The target is a cupin 2 conserved barrel domain protein from Caldivirga, possibly a single domain of a longer chain. Its site combines the N-terminal segment, neighbouring strands and a helix near the C-terminus.

Target sequence: MPLYRLSNIKGEEVNALTTRRYINGERMTLAQFMFKKGAKVKRHAHINEQFSIILTGRLRFRINNEEYIAEAGDVVHVPSNMEHEVEALEDSIVVDVYSPIREDWLKGEDKYLR

The starting design was an 83-residue minibinder: GAEETRAMYRGFLRGADSQYVHARNNPPKQMMAQFRNLERVVSRSTGNARLQLAVFREVVRRYPEVREALEPRIREAEAEVAR

Predicted starting complex, target first:
Amino acid sequence: MPLYRLSNIKGEEVNALTTRRYINGERMTLAQFMFKKGAKVKRHAHINEQFSIILTGRLRFRINNEEYIAEAGDVVHVPSNMEHEVEALEDSIVVDVYSPIREDWLKGEDKYLR
Amino acid sequence: GAEETRAMYRGFLRGADSQYVHARNNPPKQMMAQFRNLERVVSRSTGNARLQLAVFREVVRRYPEVREALEPRIREAEAEVAR
Repeated sequence: MPLYRLSNIKGEEVNALTTRRYINGERMTLAQFMFKKGAKVKRHAHINEQFSIILTGRLRFRINNEEYIAEAGDVVHVPSNMEHEVEALEDSIVVDVYSPIREDWLKGEDKYLR
Repeated sequence: GAEETRAMYRGFLRGADSQYVHARNNPPKQMMAQFRNLERVVSRSTGNARLQLAVFREVVRRYPEVREALEPRIREAEAEVAR
């Protein structure tokens, strides 16, 4: 059955301000992040190419030493291996799509979120 | 070394616990698919069959309902270790 219901995924509170839900496919990871205002994703890079779709809220992305303010409806593209960091300026919900799958998360290598 | 192996073991179990949190309330078929992905990633991340076996046995102990997803690799790894 190919249908996933996000409401059936409680999510993981990776820190006090950030909850992560995710589903791995064959070649992609889809994640939903729920950020409270002030949440940060520390500067990091990964092999995965990333699109971040802002569903609600407002976030500051810093990518390649440039700063971007992303709001609901915006999409941020993070190329493979490009360093980035994120700060939620408001309570925000973001959907990230990654390719390839986030194998690092399955190996418990996610300290940058915690 | 032994410390590196122990660190990998703990990391894989953290990954499995995370996967379980994300899968536990979904239909069994979806949960099995997610744990087959986890099996594949662990198996690709280390060639150490003893480490793989330790991880998968502990995952089954913690989450018996995912046994079917892991059992085929467990049987293969047991045979590899026995050689």

All structures and binding effects described here were predicted by computation, and none was measured in a laboratory. Each step mutated the reference, meaning the best design so far, and was compared with it.

Step 1 combined F12E and Q34V. In the binder's first helix, F12 lay against target K107, while Q34 in the second hydrogen-bonded to target Y4 and the backbone of target N24. The pair ranked far worse and was dropped. The variant could not be placed reliably on the target, and the loss cannot be assigned to either mutation alone.

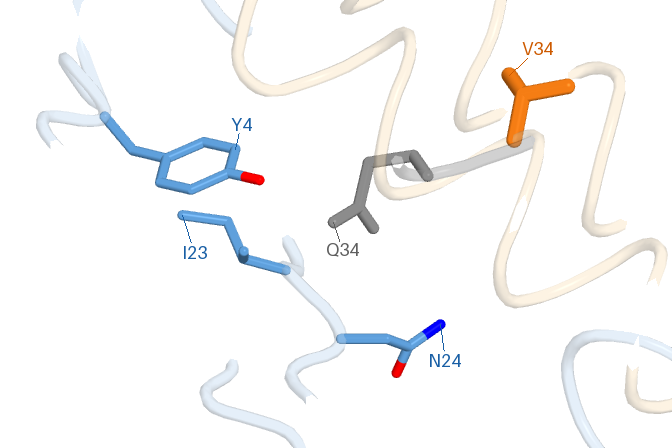
Q34V is overlaid on the earlier pose near target Y4, I23 and N24, with the old side chain gray, the new one orange and target residues blue. The close-ups each come from a single predicted structure, whose polar contacts are dashed; a bond that most other predictions lack is treated as absent in the text.

Step 2, H22R, replaced a first-helix histidine that touched target I9, R21 and Y22 and hydrogen-bonded to the backbone of target R20. The calculation strongly disfavored it. No dependable binding pose emerged, so it is only a guess that the long, charged arginine fitted poorly beside these strands.

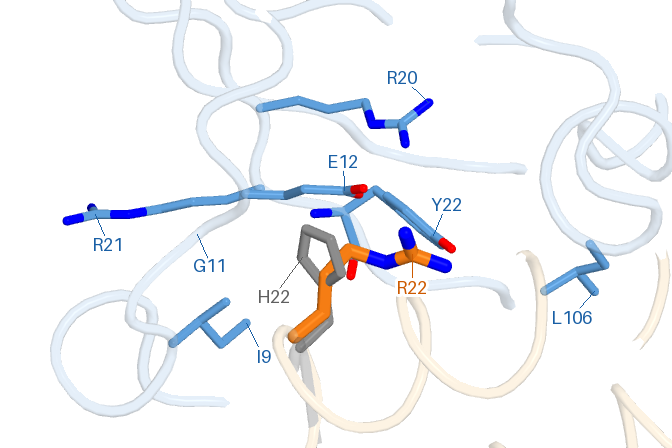
H22R is overlaid on the earlier pose near target I9, E12, R20, R21 and Y22.

Step 3 changed the same histidine to glutamine, H22Q. This variant was a far better predicted binder and became the reference. Binder Q22 still touched target I9 and Y22, and now hydrogen-bonded to target E12 and the Y22 backbone. A flexible, neutral amide that both donates and accepts hydrogen bonds probably matched these partners better than the ring had.

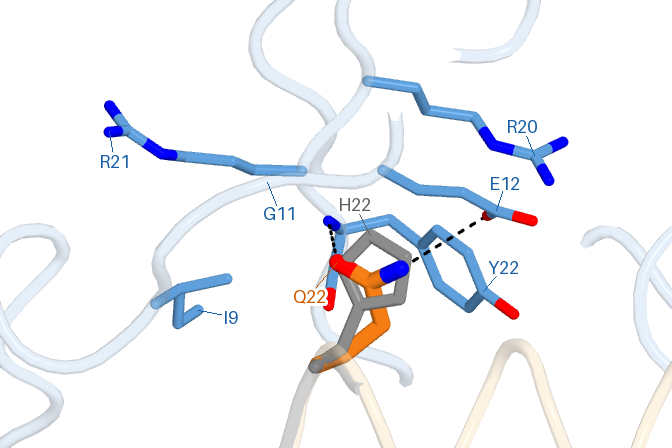
H22Q is shown with target I9, E12, R20, R21 and Y22.

In step 4, Q22L exchanged that hydrogen-bonding amide for a hydrocarbon side chain. The modelled interface deteriorated sharply, and glutamine stayed. Leucine rested against target I9, R21 and Y22 without hydrogen bonds, and binder S18 lost its bond to target R20. Packing alone was apparently insufficient here.

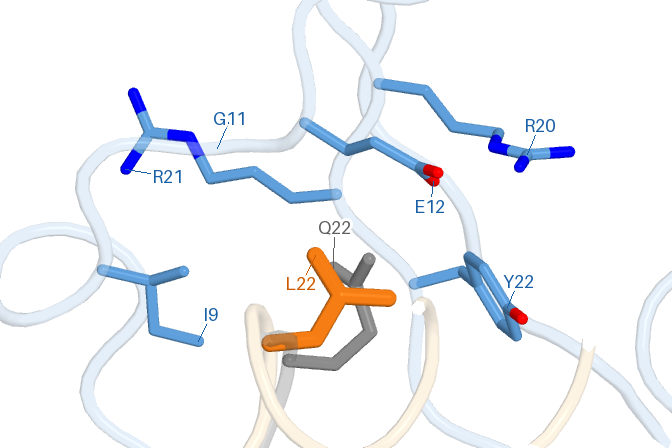
Q22L is shown among target I9, E12, R20, R21 and Y22.

Step 5 paired Q19L in the first helix with N37I in the second. Binder Q19 had only grazed target Y22, N24 and L106, while binder N37 bonded to the backbone of target N24. The pair ranked better, and both mutations were carried forward. The new leucine and binder L38 settled against target L106, and the isoleucine against target N24. Binder N25 gained a hydrogen bond to the backbone of target N8, as did binder Q34 to the side chain of target N24. Better nonpolar coverage plausibly outweighed the lost bond, although neither mutation was tested alone.

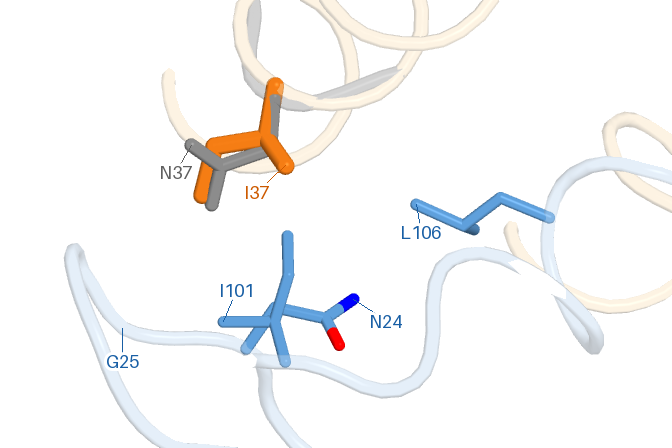
N37I is shown with target N24, G25, I101 and L106.

Step 6 tested Q34F, where the glutamine lay against target N24 and bonded to its backbone and side chain. The result was a much poorer predicted binder. Phenylalanine leaned on target Y4 instead, binder Q22 lost contact with target R21, and the bond to the target N8 backbone passed from binder N25 to N26. Aromatic contact seemingly could not replace the amide's hydrogen bonds.

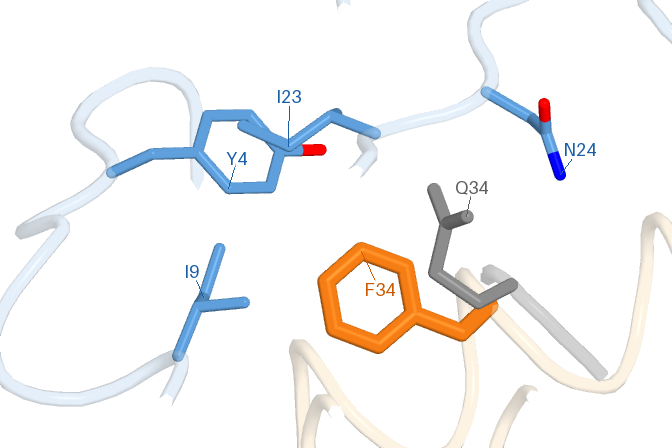
Q34F is shown beside target Y4, I9, I23 and N24.

Step 7, L19W, enlarged the residue resting on target L106. It ranked far below the reference. Tryptophan touched target N24 and L106, and binder I37 reached target G25, but binder Q34 lost its packing and side-chain bond with target N24. The bulky ring may have crowded out that interaction.

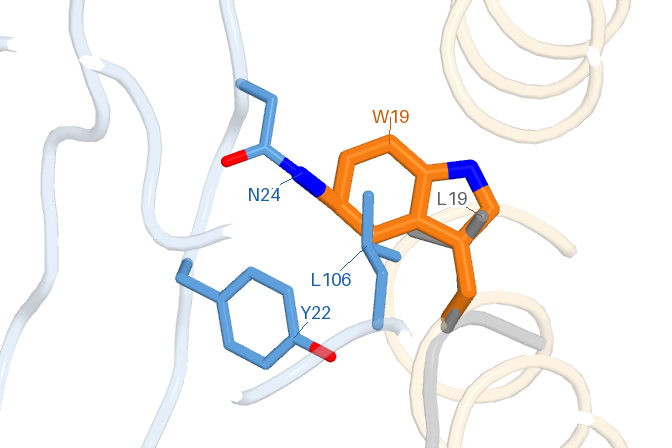
L19W is shown with target Y22, N24 and L106.

In step 8, S18T added a methyl group to a first-helix serine that hydrogen-bonded to target E12, R20 and Y22. The mutation was expected to hurt greatly. Threonine touched target E12 and Y22 but kept only the bond to E12, suggesting that branching prevented the hydroxyl from sitting as it had in serine.

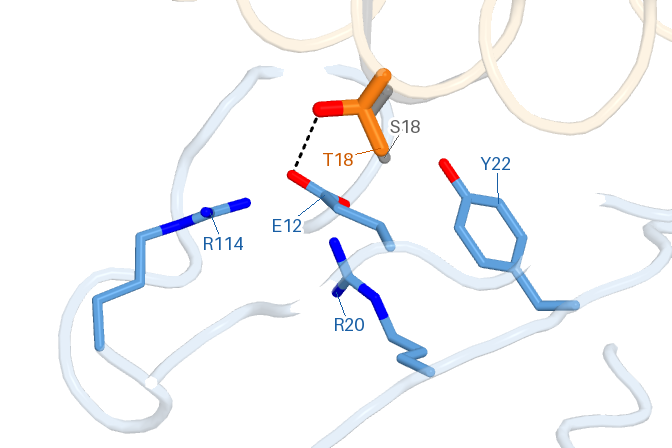
S18T is shown with target E12, R20, Y22 and R114.

Step 9, R24E, reversed the charge of a binder loop residue that had only glancing contact with target K10. The modelled interface improved, and this variant became the reference. The glutamate formed a salt bridge with that lysine, and binder Q22 gained contact with target I9. A likely repulsion between positive charges had become an attraction.

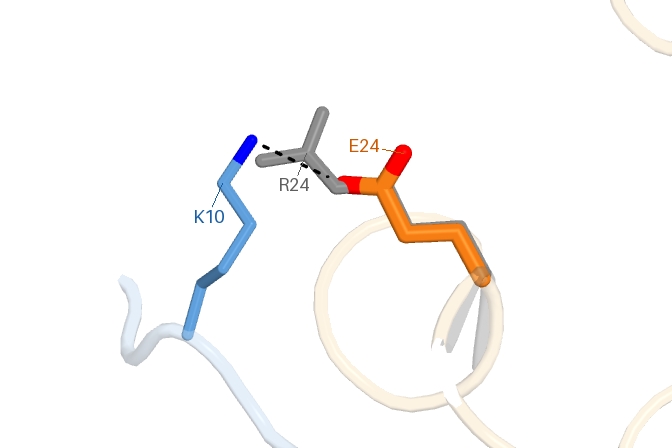
R24E is shown beside target K10.

Step 10 introduced S45Y in the second helix, where serine just brushed target K107. It was heavily disfavored by the calculation. Tyrosine found no lasting partner, and the binder lost the R14 bond to the target G108 backbone, the Q22 contact with target I9 and the E24 bridge to target K10. Such scattered losses suggest that the binder shifted as a whole.

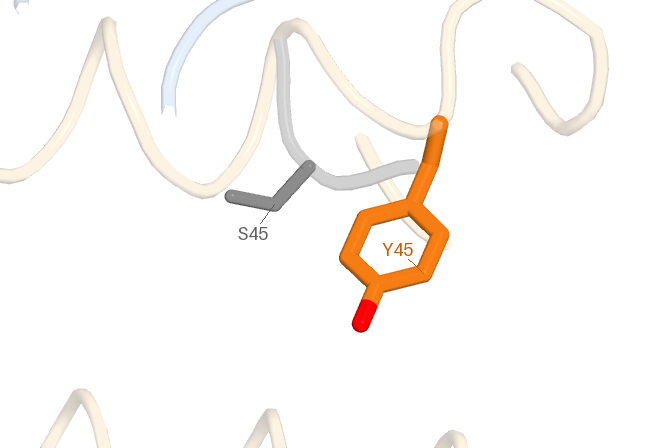
S45Y is shown with the old binder overlaid on the new pose and no target residue near enough to draw.

Step 11 tried S45Q at the same serine near target K107. The ranking was essentially unchanged, so serine remained. Glutamine hydrogen-bonded to target E103 and K107 and lay along the lysine, while binder Q22 lost contact with target I9. The new bonds may have done little more than replace bonds to water.

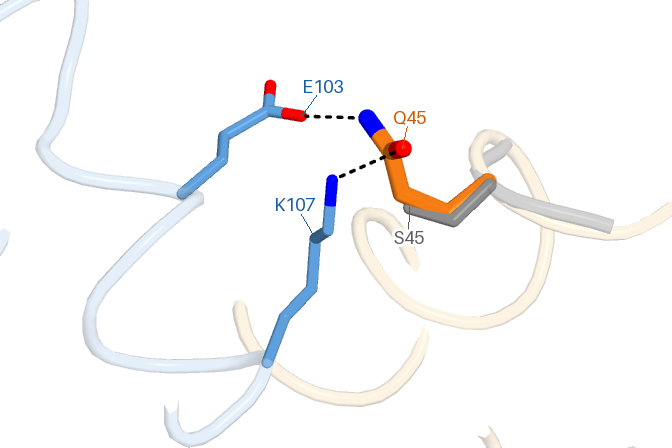
S45Q is shown with target E103 and K107.

In step 12, K29E reversed a charge in the second helix, where lysine scarcely reached target M1. The mutation was expected to help and joined the reference. Glutamate had no persistent target contact, and binder Q22 lost its contact with target I9, so the contacts do not explain the gain. Longer-range electrostatics, or the benefit of a negative charge near the start of a helix, might have contributed.

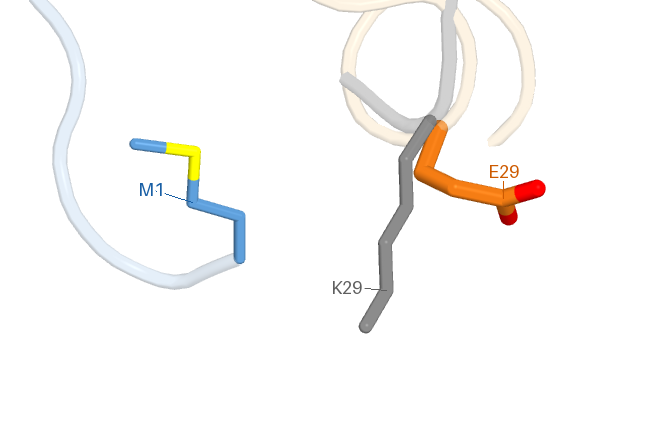
K29E is shown near target M1.

Step 13, R14A, shortened the first-helix arginine that bonded to the backbone of target G108. The variant ranked about level with the reference and was not adopted. Alanine hardly touched that glycine, implying that the arginine's bond contributed little.

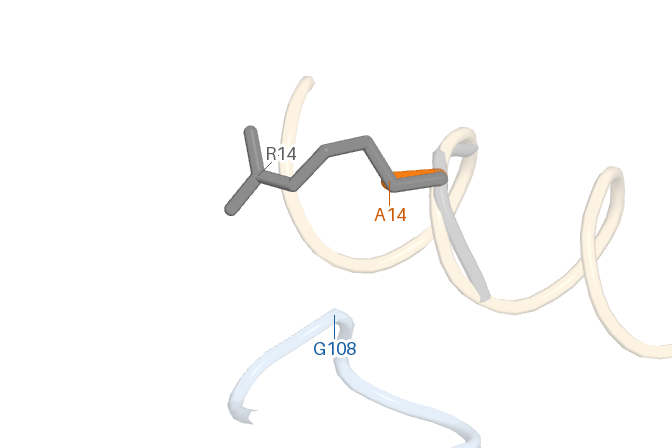
R14A is shown beside target G108.

Step 14, N26Q, lengthened a binder loop residue that skimmed target Y4, R5, N8 and I9. The calculation had no clear preference, and the reference stood. Glutamine met target Y4 and bonded to the target R5 backbone, and binder Q22, N25 and Q34 also gained contacts. The cost of ordering a longer side chain may have offset these additions.

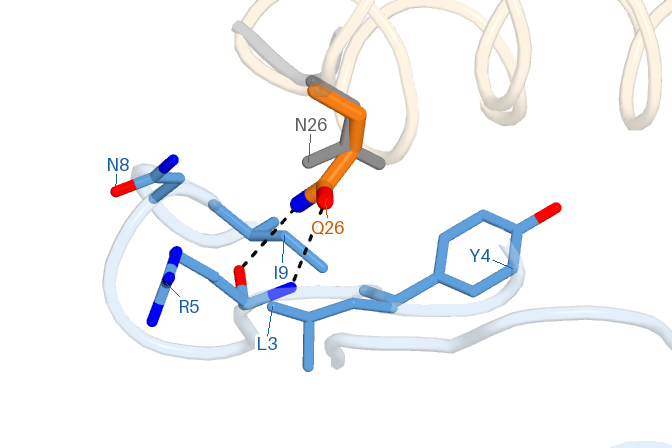
N26Q is shown with target L3, Y4, R5, N8 and I9.

Step 15, S18W, returned to the serine bonded to target E12, R20 and Y22. This gave a poorer predicted binder. Tryptophan kept a bond to target E12 and spread over target W105, G108, E109, D110 and R114. However, the serine's other bonds disappeared, as did the bond from binder Q22 to target E12. The broader contact probably repaid only part of that loss.

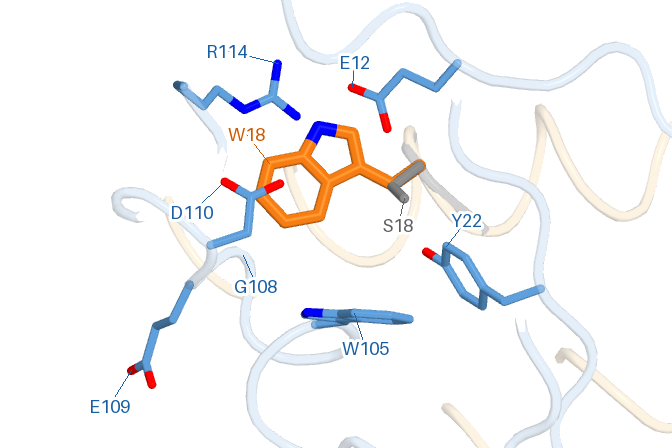
S18W is shown with target E12, Y22, W105, G108, E109, D110 and R114.

In step 16, F12D put an acid in place of the ring lying against target K107. The modelled interface deteriorated severely. Aspartate made only marginal contact with target L106 and K107, and binder Q22 lost its bond to target E12. No salt bridge formed, which suggests that this lysine served better as a packing surface, through its hydrocarbon stem.

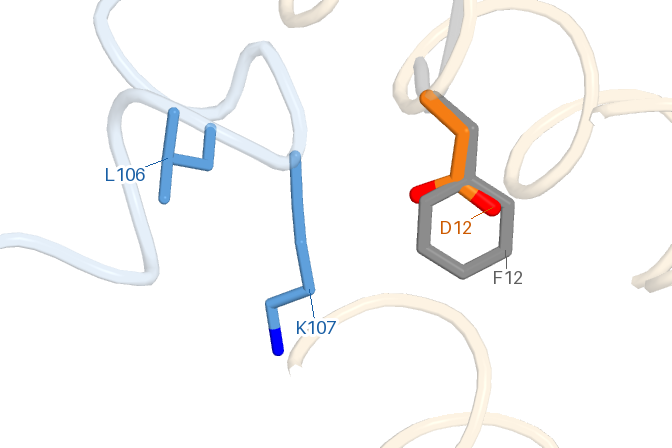
F12D is shown beside target L106 and K107.

Step 17 tested Q30Y in the second helix, where glutamine bonded to the backbones of target M1 and L3 and touched target Y4. The variant ranked worse and was set aside. Tyrosine kept the Y4 contact but not the backbone bonds, and binder N25 let go of target N8. The amide probably helped hold the target's N-terminal segment in place.

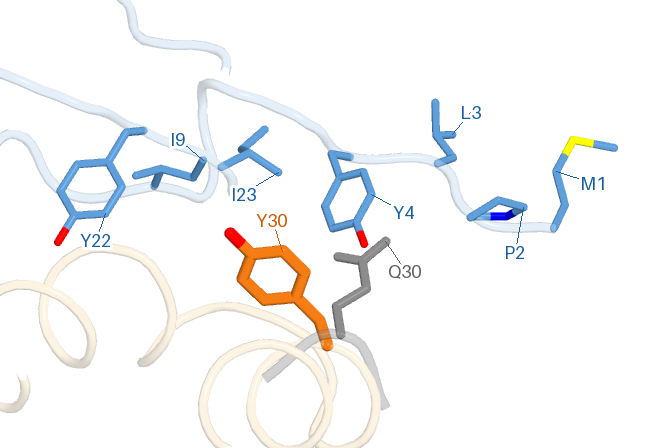
Q30Y is shown with target residues including M1, P2, L3 and Y4.

The best design overall was the reference from step 12, carrying Q19L, H22Q, R24E, K29E and N37I. It ranked far better than the start, and its interface was predicted with confidence.

Final sequence: GAEETRAMYRGFLRGADSLYVQAENNPPEQMMAQFRILERVVSRSTGNARLQLAVFREVVRRYPEVREALEPRIREAEAEVAR

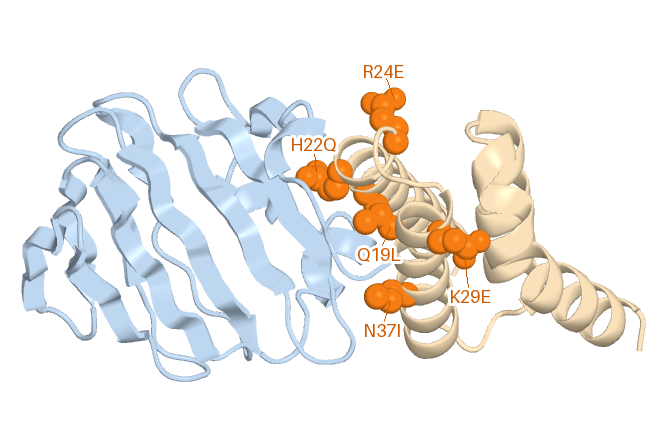
The whole final complex is shown with the target pale blue, the binder pale orange and the side chains that differ from the start as orange spheres.

Against this target, the predictions favored precisely fitted, neutral polar groups along the strands and N-terminal segment. These were serine at binder position 18 for target E12, R20 and Y22, and glutamine at positions 22, 30 and 34, each reaching target backbone. Around target L106 and K107 they favored nonpolar packing, supplied by binder F12, L19, L38 and V41, with I37 nearby on target N24 and G25. Among these, L19 and I37 were supported as a pair, and L38 and V41 were never varied. Glutamate was preferred at binder position 24, opposite target K10, and for less clear reasons at 29.

Extra hydrogen bonds from binder positions 26 and 45 brought no clear predicted gain, and the bond from 14 appeared dispensable. The predictions argued against aromatic replacements at binder positions 18, 19, 30, 34 and 45, threonine at 18, arginine or leucine at 22, and an acid in place of the ring at 12.